The starting design is a 65-residue minibinder modelled against a bacterial transposase. Its third strand lies along the edge of a target sheet, where binder residues N40, I42 and H44 make backbone hydrogen bonds to the target's L63 and S65. The side chains of I42 and H44 rest on target Y64, and H44 also hydrogen-bonds to that tyrosine and leans on target K66. From the binder's helix, L25 meets target Y64 and L29 meets target M1, while the loop residues Y38 and A46 touch target S59 and E69, respectively.

Target sequence: MIASGVVVYVSCQPVDFRKGAASLMALVRDGGLDPFNGALYVFRSKRADRIRIVWWDGSGVCLYSKTLEDQGFCWPGISTARIRLDHSQLMALLAGMDWKKIRPAKVRRPLLTG

Starting binder sequence: SPPPEIEYREYLNGRPVGTTRAASLEEALQVARRYLRYVNEIEHDADGSYTFTDRAGNVIRLRRA

In silico complex, binder last:
């Protein structure tokens, strides 16, 4: 379901989680994106410990919800409307870790010898 | 490294139907799909238990054993 290579968008403004999956997909469309393109659309609540992901799986609208027991998720700042994550950043976010510390693999640095 | 497998008790609409092991959401979803054709809601609880619901309202719960 959450596979590498899939496009992930995070809405940085909190939403009311009493909204159902259809309402969240309407927010995707109202935000100018295609809710049916297979991307994962991540939402946050005002409470930092809840996350929801909606997507179209080819046969229907799907909703994934997770609550952290002892901590909140590391959310992006709210000055940006939406950000894109890669797979490793999403996995870190879902685990409650600081996804901003996940960076693309870098070219191995030359060995510096005296 | 791969995450460890967790043992679950399976409940279909509240009725115990077996046990299973899974190490990821993807594996847990495959277990749920043995019973549910069109899973559309997934709740992943803080204790690691899952609840999967299809469009008809059928529910598979994987309660961590």
């Amino acid at each position: 379901m959450i596979a590498s290579g899939v496009v992930v968008y995070v809405s940085c403004q909190p939403v009311d989680f009493r909204k159902g999956a259809a309402s969240l997909m309407a927010l995707v469309r109202d935000g100018g994106l295609d809710p049916f393109n297979g991307a994962l659309y991540v939402f946050r609540s005002k409470r930092a410990d809840r996350i929801r992901i909606v997507w179209w799986d080819g046969s229907g609208v799907c909703l994934y919800s997770k609550t952290l027991e002892d901590q909140g998720f590391c959310w992006p700042g709210i000055s940006t409307a939406r950000i894109r994550l890669d797979h490793s950043q999403l996995m870190a976010l879902l685990a409650g870790m600081d996804w901003k510390k996940i960076r693309p693999a870098k070219v191995r640095r030359p060995l510096l010898t005296g | 490294s791969p995450p460890p497998e967790i043992e679950y008790r399976e409940y279909l609409n509240g009725r115990p139907v077996g046990t299973t092991r899974a190490a990821s959401l993807e594996e847990a979803l495959q277990v749920a799909r043995r019973y549910l054709r069109y899973v559309n809601e997934i709740e992943h609880d803080a204790d690691g238990s899952y609840t999967f619901t299809d469009r008809a309202g059928n529910v598979i719960r994987l309660r961590r054993a």

All structures and outcomes here are computed, and none has been tested by experiment. Each variant is built on the running best and compared with it, and mutations always refer to the binder.

The first variant combines E26Y, V39A and N40M. Beforehand, E26 on the helix has no lasting target contact, V39 in a loop grazes target D57 and C62, and N40 pairs through its backbone with target L63. Once these mutations are made, the binder is predicted to grip the target more tightly, and it becomes the running best. Y26 brushes target M1 and I2, while A39 packs against target G60 and makes a backbone hydrogen bond to S59. M40 keeps the strand pairing, and binder E41 now rests on target L63. The smaller alanine may let the loop settle closer, although no one mutation can be credited.

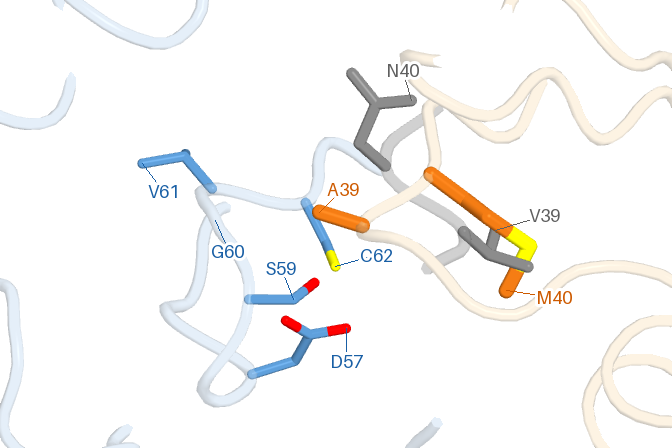
V39A and N40M near target D57 and S59 to C62, with the old binder laid onto the new pose, old side chains in gray, new ones in orange and target residues in blue. These views use one predicted model apiece and draw its polar contacts as dashes; a bond that most other predictions lack is treated as absent in the text.

L29E and E41L alter the helix leucine that touches target M1 and the strand glutamate that rests on target L63. Modelled with the target, this variant is seemingly a far weaker binder. It finds no reliable pose, so its contacts cannot be read. A charge at the greasy site of L29 is a plausible cause, but E41L may contribute.

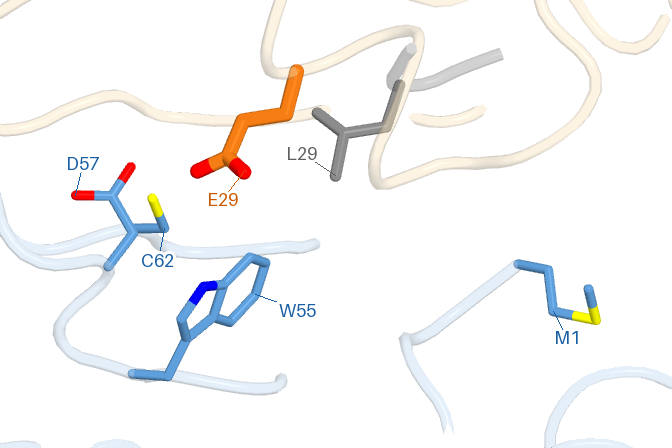
L29E, with target M1, W55, D57 and C62.

R33H replaces a helix arginine that forms a salt bridge with target D57 in the running best. The binder with R33H is a much weaker predicted hit, and it cannot be placed on the target with confidence. Histidine is shorter and mostly uncharged, so it probably cannot maintain the ion pair.

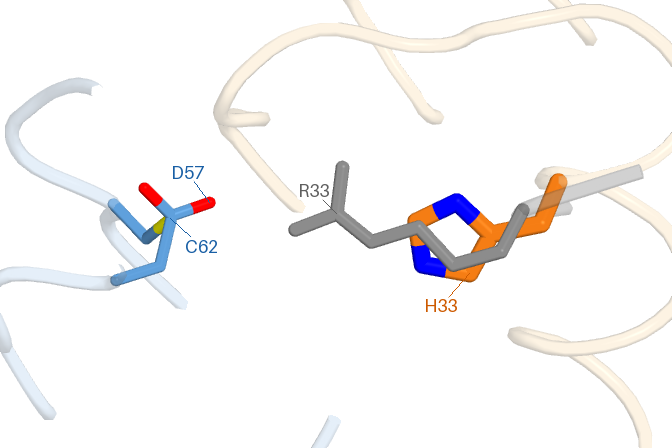
R33H, with target D57 and C62.

T20S and I60L fall in the binder's second and fifth strands, where neither original residue steadily touches the target. With both made, the binder is expected to hold the target more tightly, and the pair is carried forward. The new residues also stay clear of the target, but the helix contacts change: Y26 gains target A3, and L29 trades target M1 for I2 and W55. A small adjustment within the binder's fold may be responsible, since direct contacts at the mutated sites explain nothing.

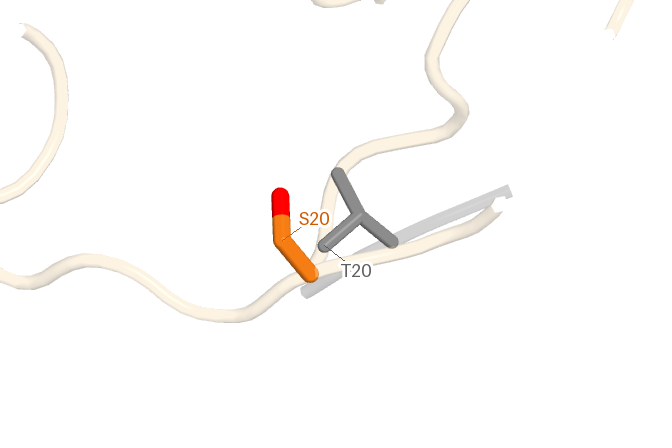
T20S, with no target residue close enough to be drawn.

L25F, A39L and E43K are made together. L25 sits against target Y64, A39 fits against target S59 and G60, and E43 only skims target S65. In the model, this variant appears to be a far weaker binder. No dependable pose emerges. Larger side chains at the close-fitting positions 25 and 39 could crowd the interface, though their effects cannot be separated from the charge reversal at 43.

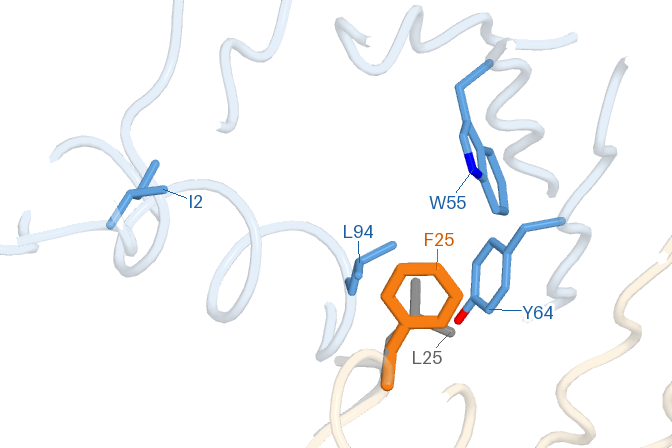
L25F, with target I2, W55, Y64 and L94.

R33N puts a short, neutral amide in place of the arginine paired with target D57. The result is a much weaker predicted hit than the running best. N33 lies against target M1, the salt bridge is gone, and binder L29 loses target W55. As with histidine, this is a lone mutation, which suggests that the position needs arginine's reach and positive charge, and that polarity alone is insufficient.

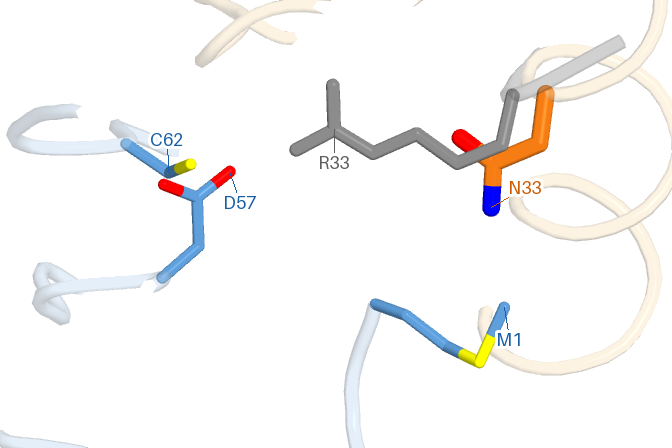
R33N, with target M1, D57 and C62.

R33L and H44Q change both the partner of target D57 and the histidine that hydrogen-bonds to target Y64, packs against Y64 and K66, and pairs with S65. Once they are made, the predicted grip is far looser. The complex has no well-defined arrangement. Losing the arginine could account for this by itself, so the variant says little about glutamine at 44.

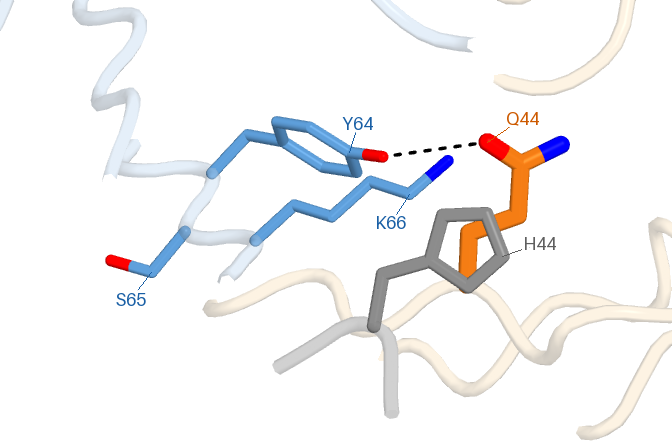
H44Q, with target Y64, S65 and K66.

R33W is combined with I42K. R33 supplies the salt bridge, while I42 nestles against target W55 and Y64 and pairs through its backbone with L63 and S65. The modelled variant is seemingly a far weaker binder, and its position on the target is left uncertain. Tryptophan cannot form the ion pair, and lysine brings a charge to a nonpolar contact, so either could be damaging.

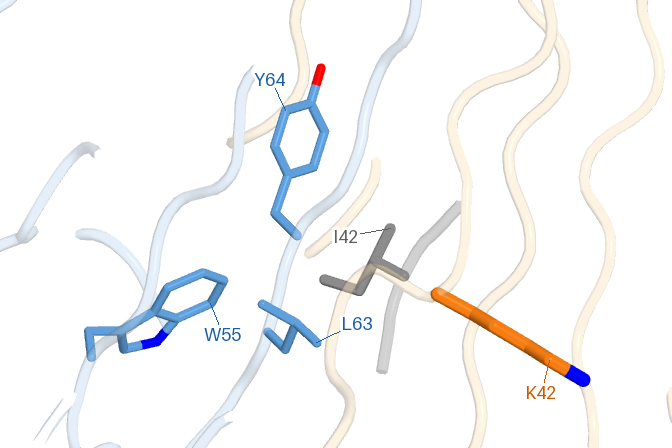
I42K, with the variant laid onto the earlier design's pose beside target W55, L63 and Y64.

Y26F removes the hydroxyl from the helix tyrosine, which at this stage lies against target I2 and A3. This binder is a stronger predicted hit and becomes the running best. F26 keeps target I2 and reaches L40, along with H87, L90 and M91 on a target helix. These residues form a largely hydrophobic pocket. The likely explanation is that a plain aromatic ring enters it readily, whereas tyrosine would have to bury a polar group.

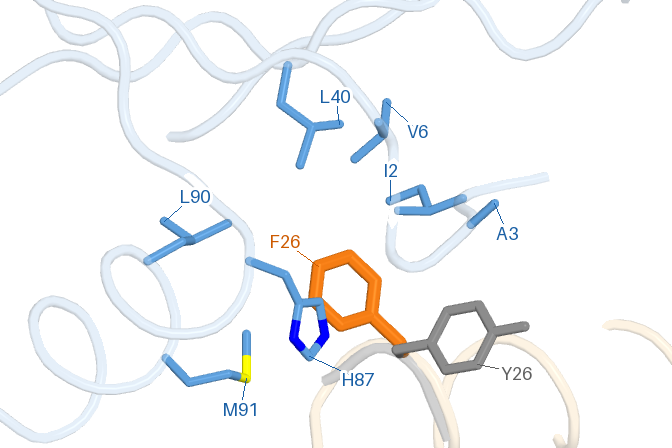
Y26F, with target I2, L40, H87, L90 and M91 among the surrounding residues.

M40E changes a binder strand residue whose steady contact is a backbone hydrogen bond to target L63. With this mutation, the binder is predicted to grip far more loosely. That bond survives, but A39 loses target S59 and G60, and E41 loses target L63. Asparagine and methionine both support the pairing, so the negative charge may be the problem, perhaps unsettling the adjacent loop near the nonpolar target V61.

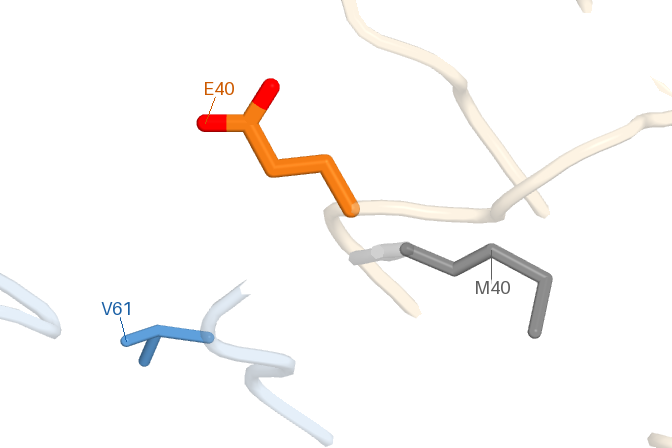
M40E, with target V61.

E7P introduces proline into the binder's first strand, at a position with no persistent target contact. Modelled in the complex, the variant seems no different as a binder, and the running best is kept. P7 is likewise away from the interface, and the fold apparently tolerates its restricted backbone.

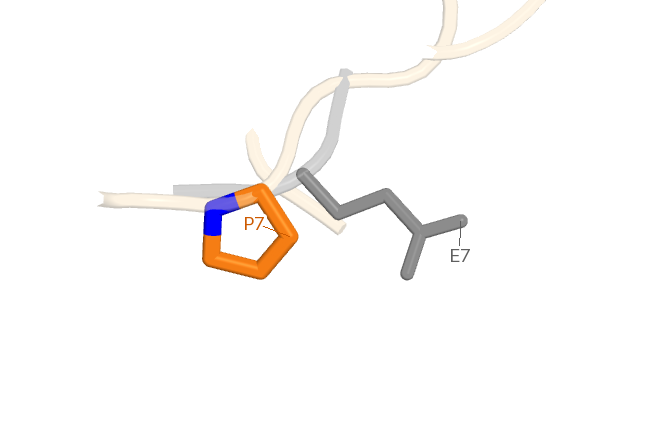
E7P, with no target residue near enough to appear.

F26Y, R55N and R63E are introduced together. F26 occupies the hydrophobic pocket, binder R55 hydrogen-bonds from a loop to the backbone of target S59, and binder R63 has no steady target partner. This combination is a much weaker predicted hit. The pose shifts, Y26 rests only on target M1, and neither N55 nor E63 engages the target. Binder E43 gains target S65, but L29 loses target W55, A39 its bond to S59, and H44 its contact with K66. Leaving the pocket while loosening the hold on S59 probably compounds the damage, although the shares are unknown.

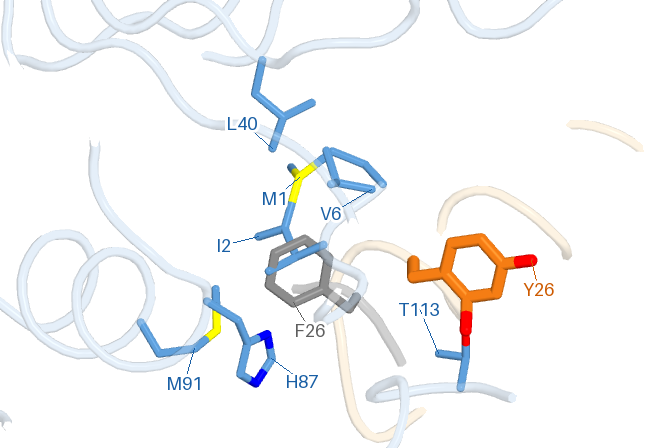
F26Y, with target M1, I2, L40, H87 and M91 among the residues shown.

S1G and F26Y alter the binder's first residue, which has no regular target contact, and the ring in the pocket. Once both are made, the binder is expected to grip more loosely. G1 remains free of the target, and Y26 retains only target I2. The restored hydroxyl is the likelier cause, given the earlier direct comparison of the two rings.

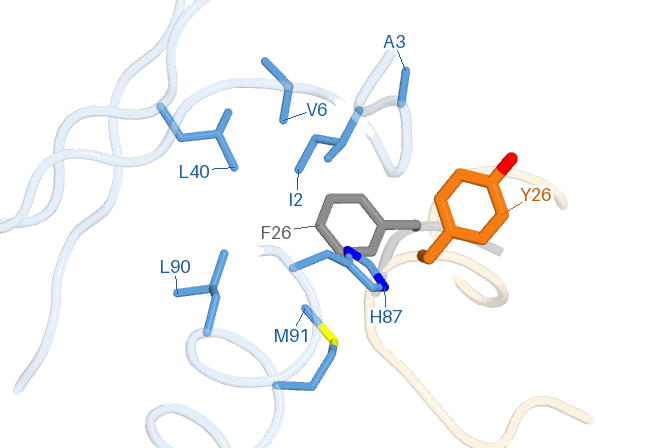
F26Y, with target I2, A3, V6, L40, H87, L90 and M91.

S24T and R33E change a loop serine that grazes target M91 and the arginine bridging to target D57. The modelled variant is seemingly a far weaker binder. T24 packs against target M91, and E33 lies on target M1 and hydrogen-bonds to its backbone. These additions apparently cannot make up for the salt bridge, and glutamate may also be repelled by D57, though the effect of S24T is not isolated.

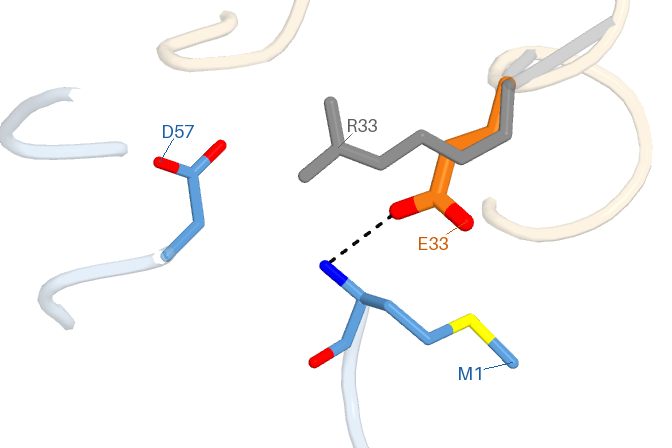
R33E, with target M1 and D57.

E7P is paired with F26Y, changing one residue outside the interface and one inside the pocket. The binder carrying both is a weaker predicted hit. P7 makes no contact, Y26 falls back to target I2 and A3, and L29 picks up target M1. Because E7P alone made little difference, the tyrosine most likely accounts for the decline.

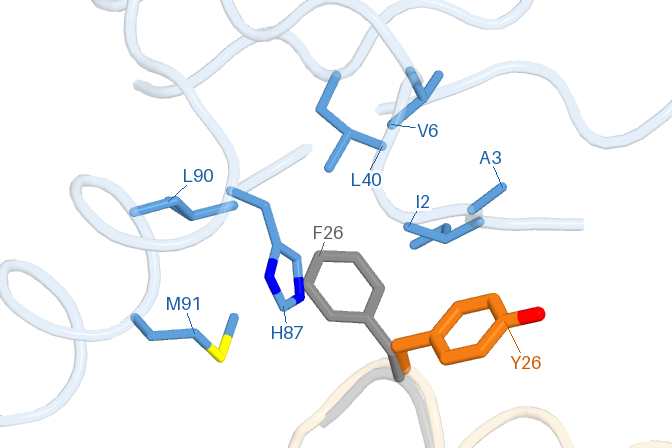
F26Y, beside target I2 and A3 and the nearby L40, H87, L90 and M91.

A22V and F26Y replace a second-strand alanine with no steady target contact and the pocket phenylalanine. With these in place, the predicted grip is looser than that of the running best. V22 stays off the target, while Y26 touches target I2, H87 and M91 but misses L40 and L90. Tyrosine can therefore reach the pocket, but seemingly without settling against its leucines.

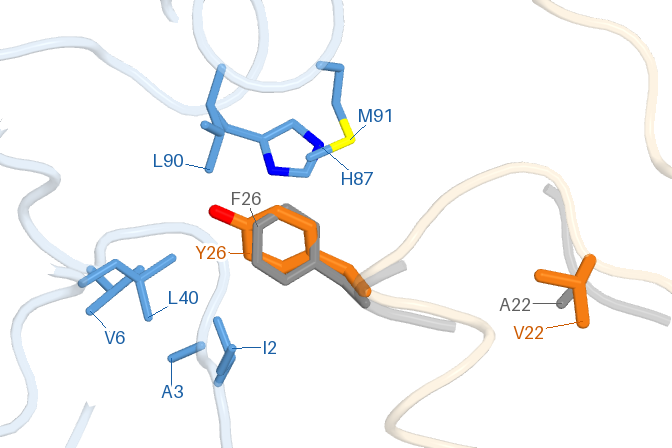
F26Y and A22V, with target I2, L40, H87, L90 and M91 among the residues drawn.

E5L, F26Y and Y50L come together. E5 is a loop residue clear of the target, F26 fills the pocket, and Y50 in the fourth strand just brushes target Y64. In the modelled complex, this variant appears to be a far weaker binder. Y26 keeps only target I2, and neither new leucine holds a contact. Binder L25 gains target I2 and E43 gains S65, but L29 loses W55. The drop is larger than that between the two rings alone, suggesting an added cost from one or both leucines.

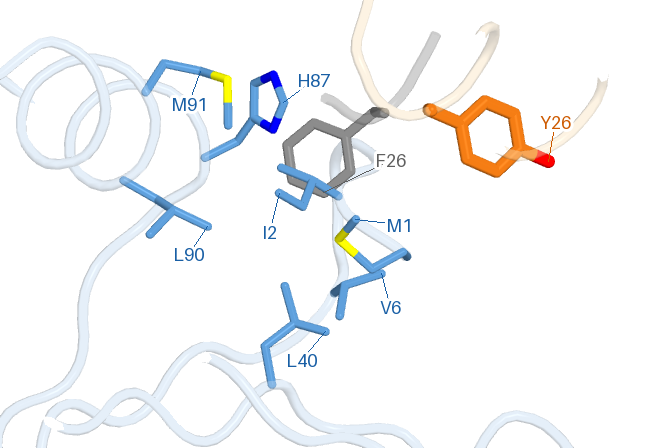
F26Y, with target M1, I2, V6, L40, H87, L90 and M91.

Y50L on its own replaces the tyrosine that lightly touches target Y64. This binder is a weaker predicted hit than the running best. L50 still skims Y64, and binder E43 gains target S65, so the contacts do not explain the result. The tyrosine may help to support the binder's own fold beside the interface.

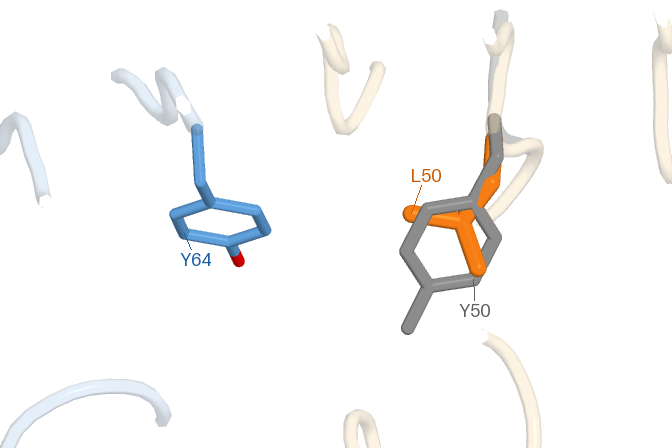
Y50L, with target Y64.

F26E puts the starting glutamate back in place of the ring that contacts target I2, L40, H87, L90 and M91. Once it is made, the binder is predicted to grip more loosely. E26 touches only target I2, which binder L25 now also reaches. A carboxylate is presumably too costly to bury, leaving the pocket unfilled.

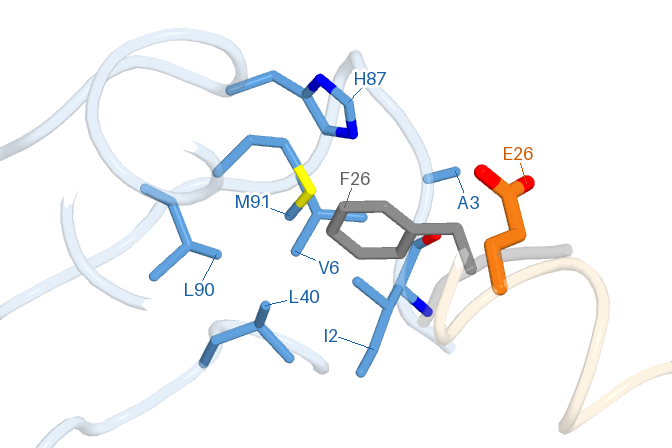
F26E, with target I2, A3, V6, L40, H87, L90 and M91.

The best design overall is thus the one produced by Y26F, which differs from the start by T20S, E26F, V39A, N40M and I60L. Its interface is modelled with confidence, and it is predicted to bind far better than the starting design.

Final binder sequence: SPPPEIEYREYLNGRPVGTSRAASLFEALQVARRYLRYAMEIEHDADGSYTFTDRAGNVLRLRRA

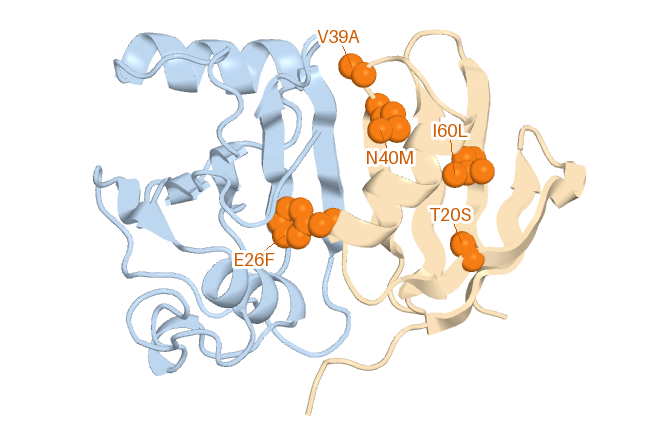
The whole final complex, with the target in pale blue, the binder in pale orange and the side chains that differ from the start as orange spheres.

For this target, the predictions favor a binder strand paired with target L63 and S65, backed by a helix that presents both hydrophobic and charged side chains. The clearest preferences are on that helix. Position 26 does best with phenylalanine, in the pocket of target I2, L40, H87, L90 and M91, and position 33 with arginine, opposite target D57. The best model also has L25, L29 and I42 covering target W55 and Y64, H44 against target Y64 and K66, and a small A39 together with R55 holding the target's loop at S59. These residues were changed only in combination, so their individual importance is less certain. S20 and L60 help as a pair without touching the target.

The predictions argue against a hydroxyl or an acid at position 26, giving up the arginine at 33, glutamate at 40, and leucine in place of Y50. More tentatively, they discourage charges at the nonpolar positions 29 and 42 and extra bulk at 25 and 39.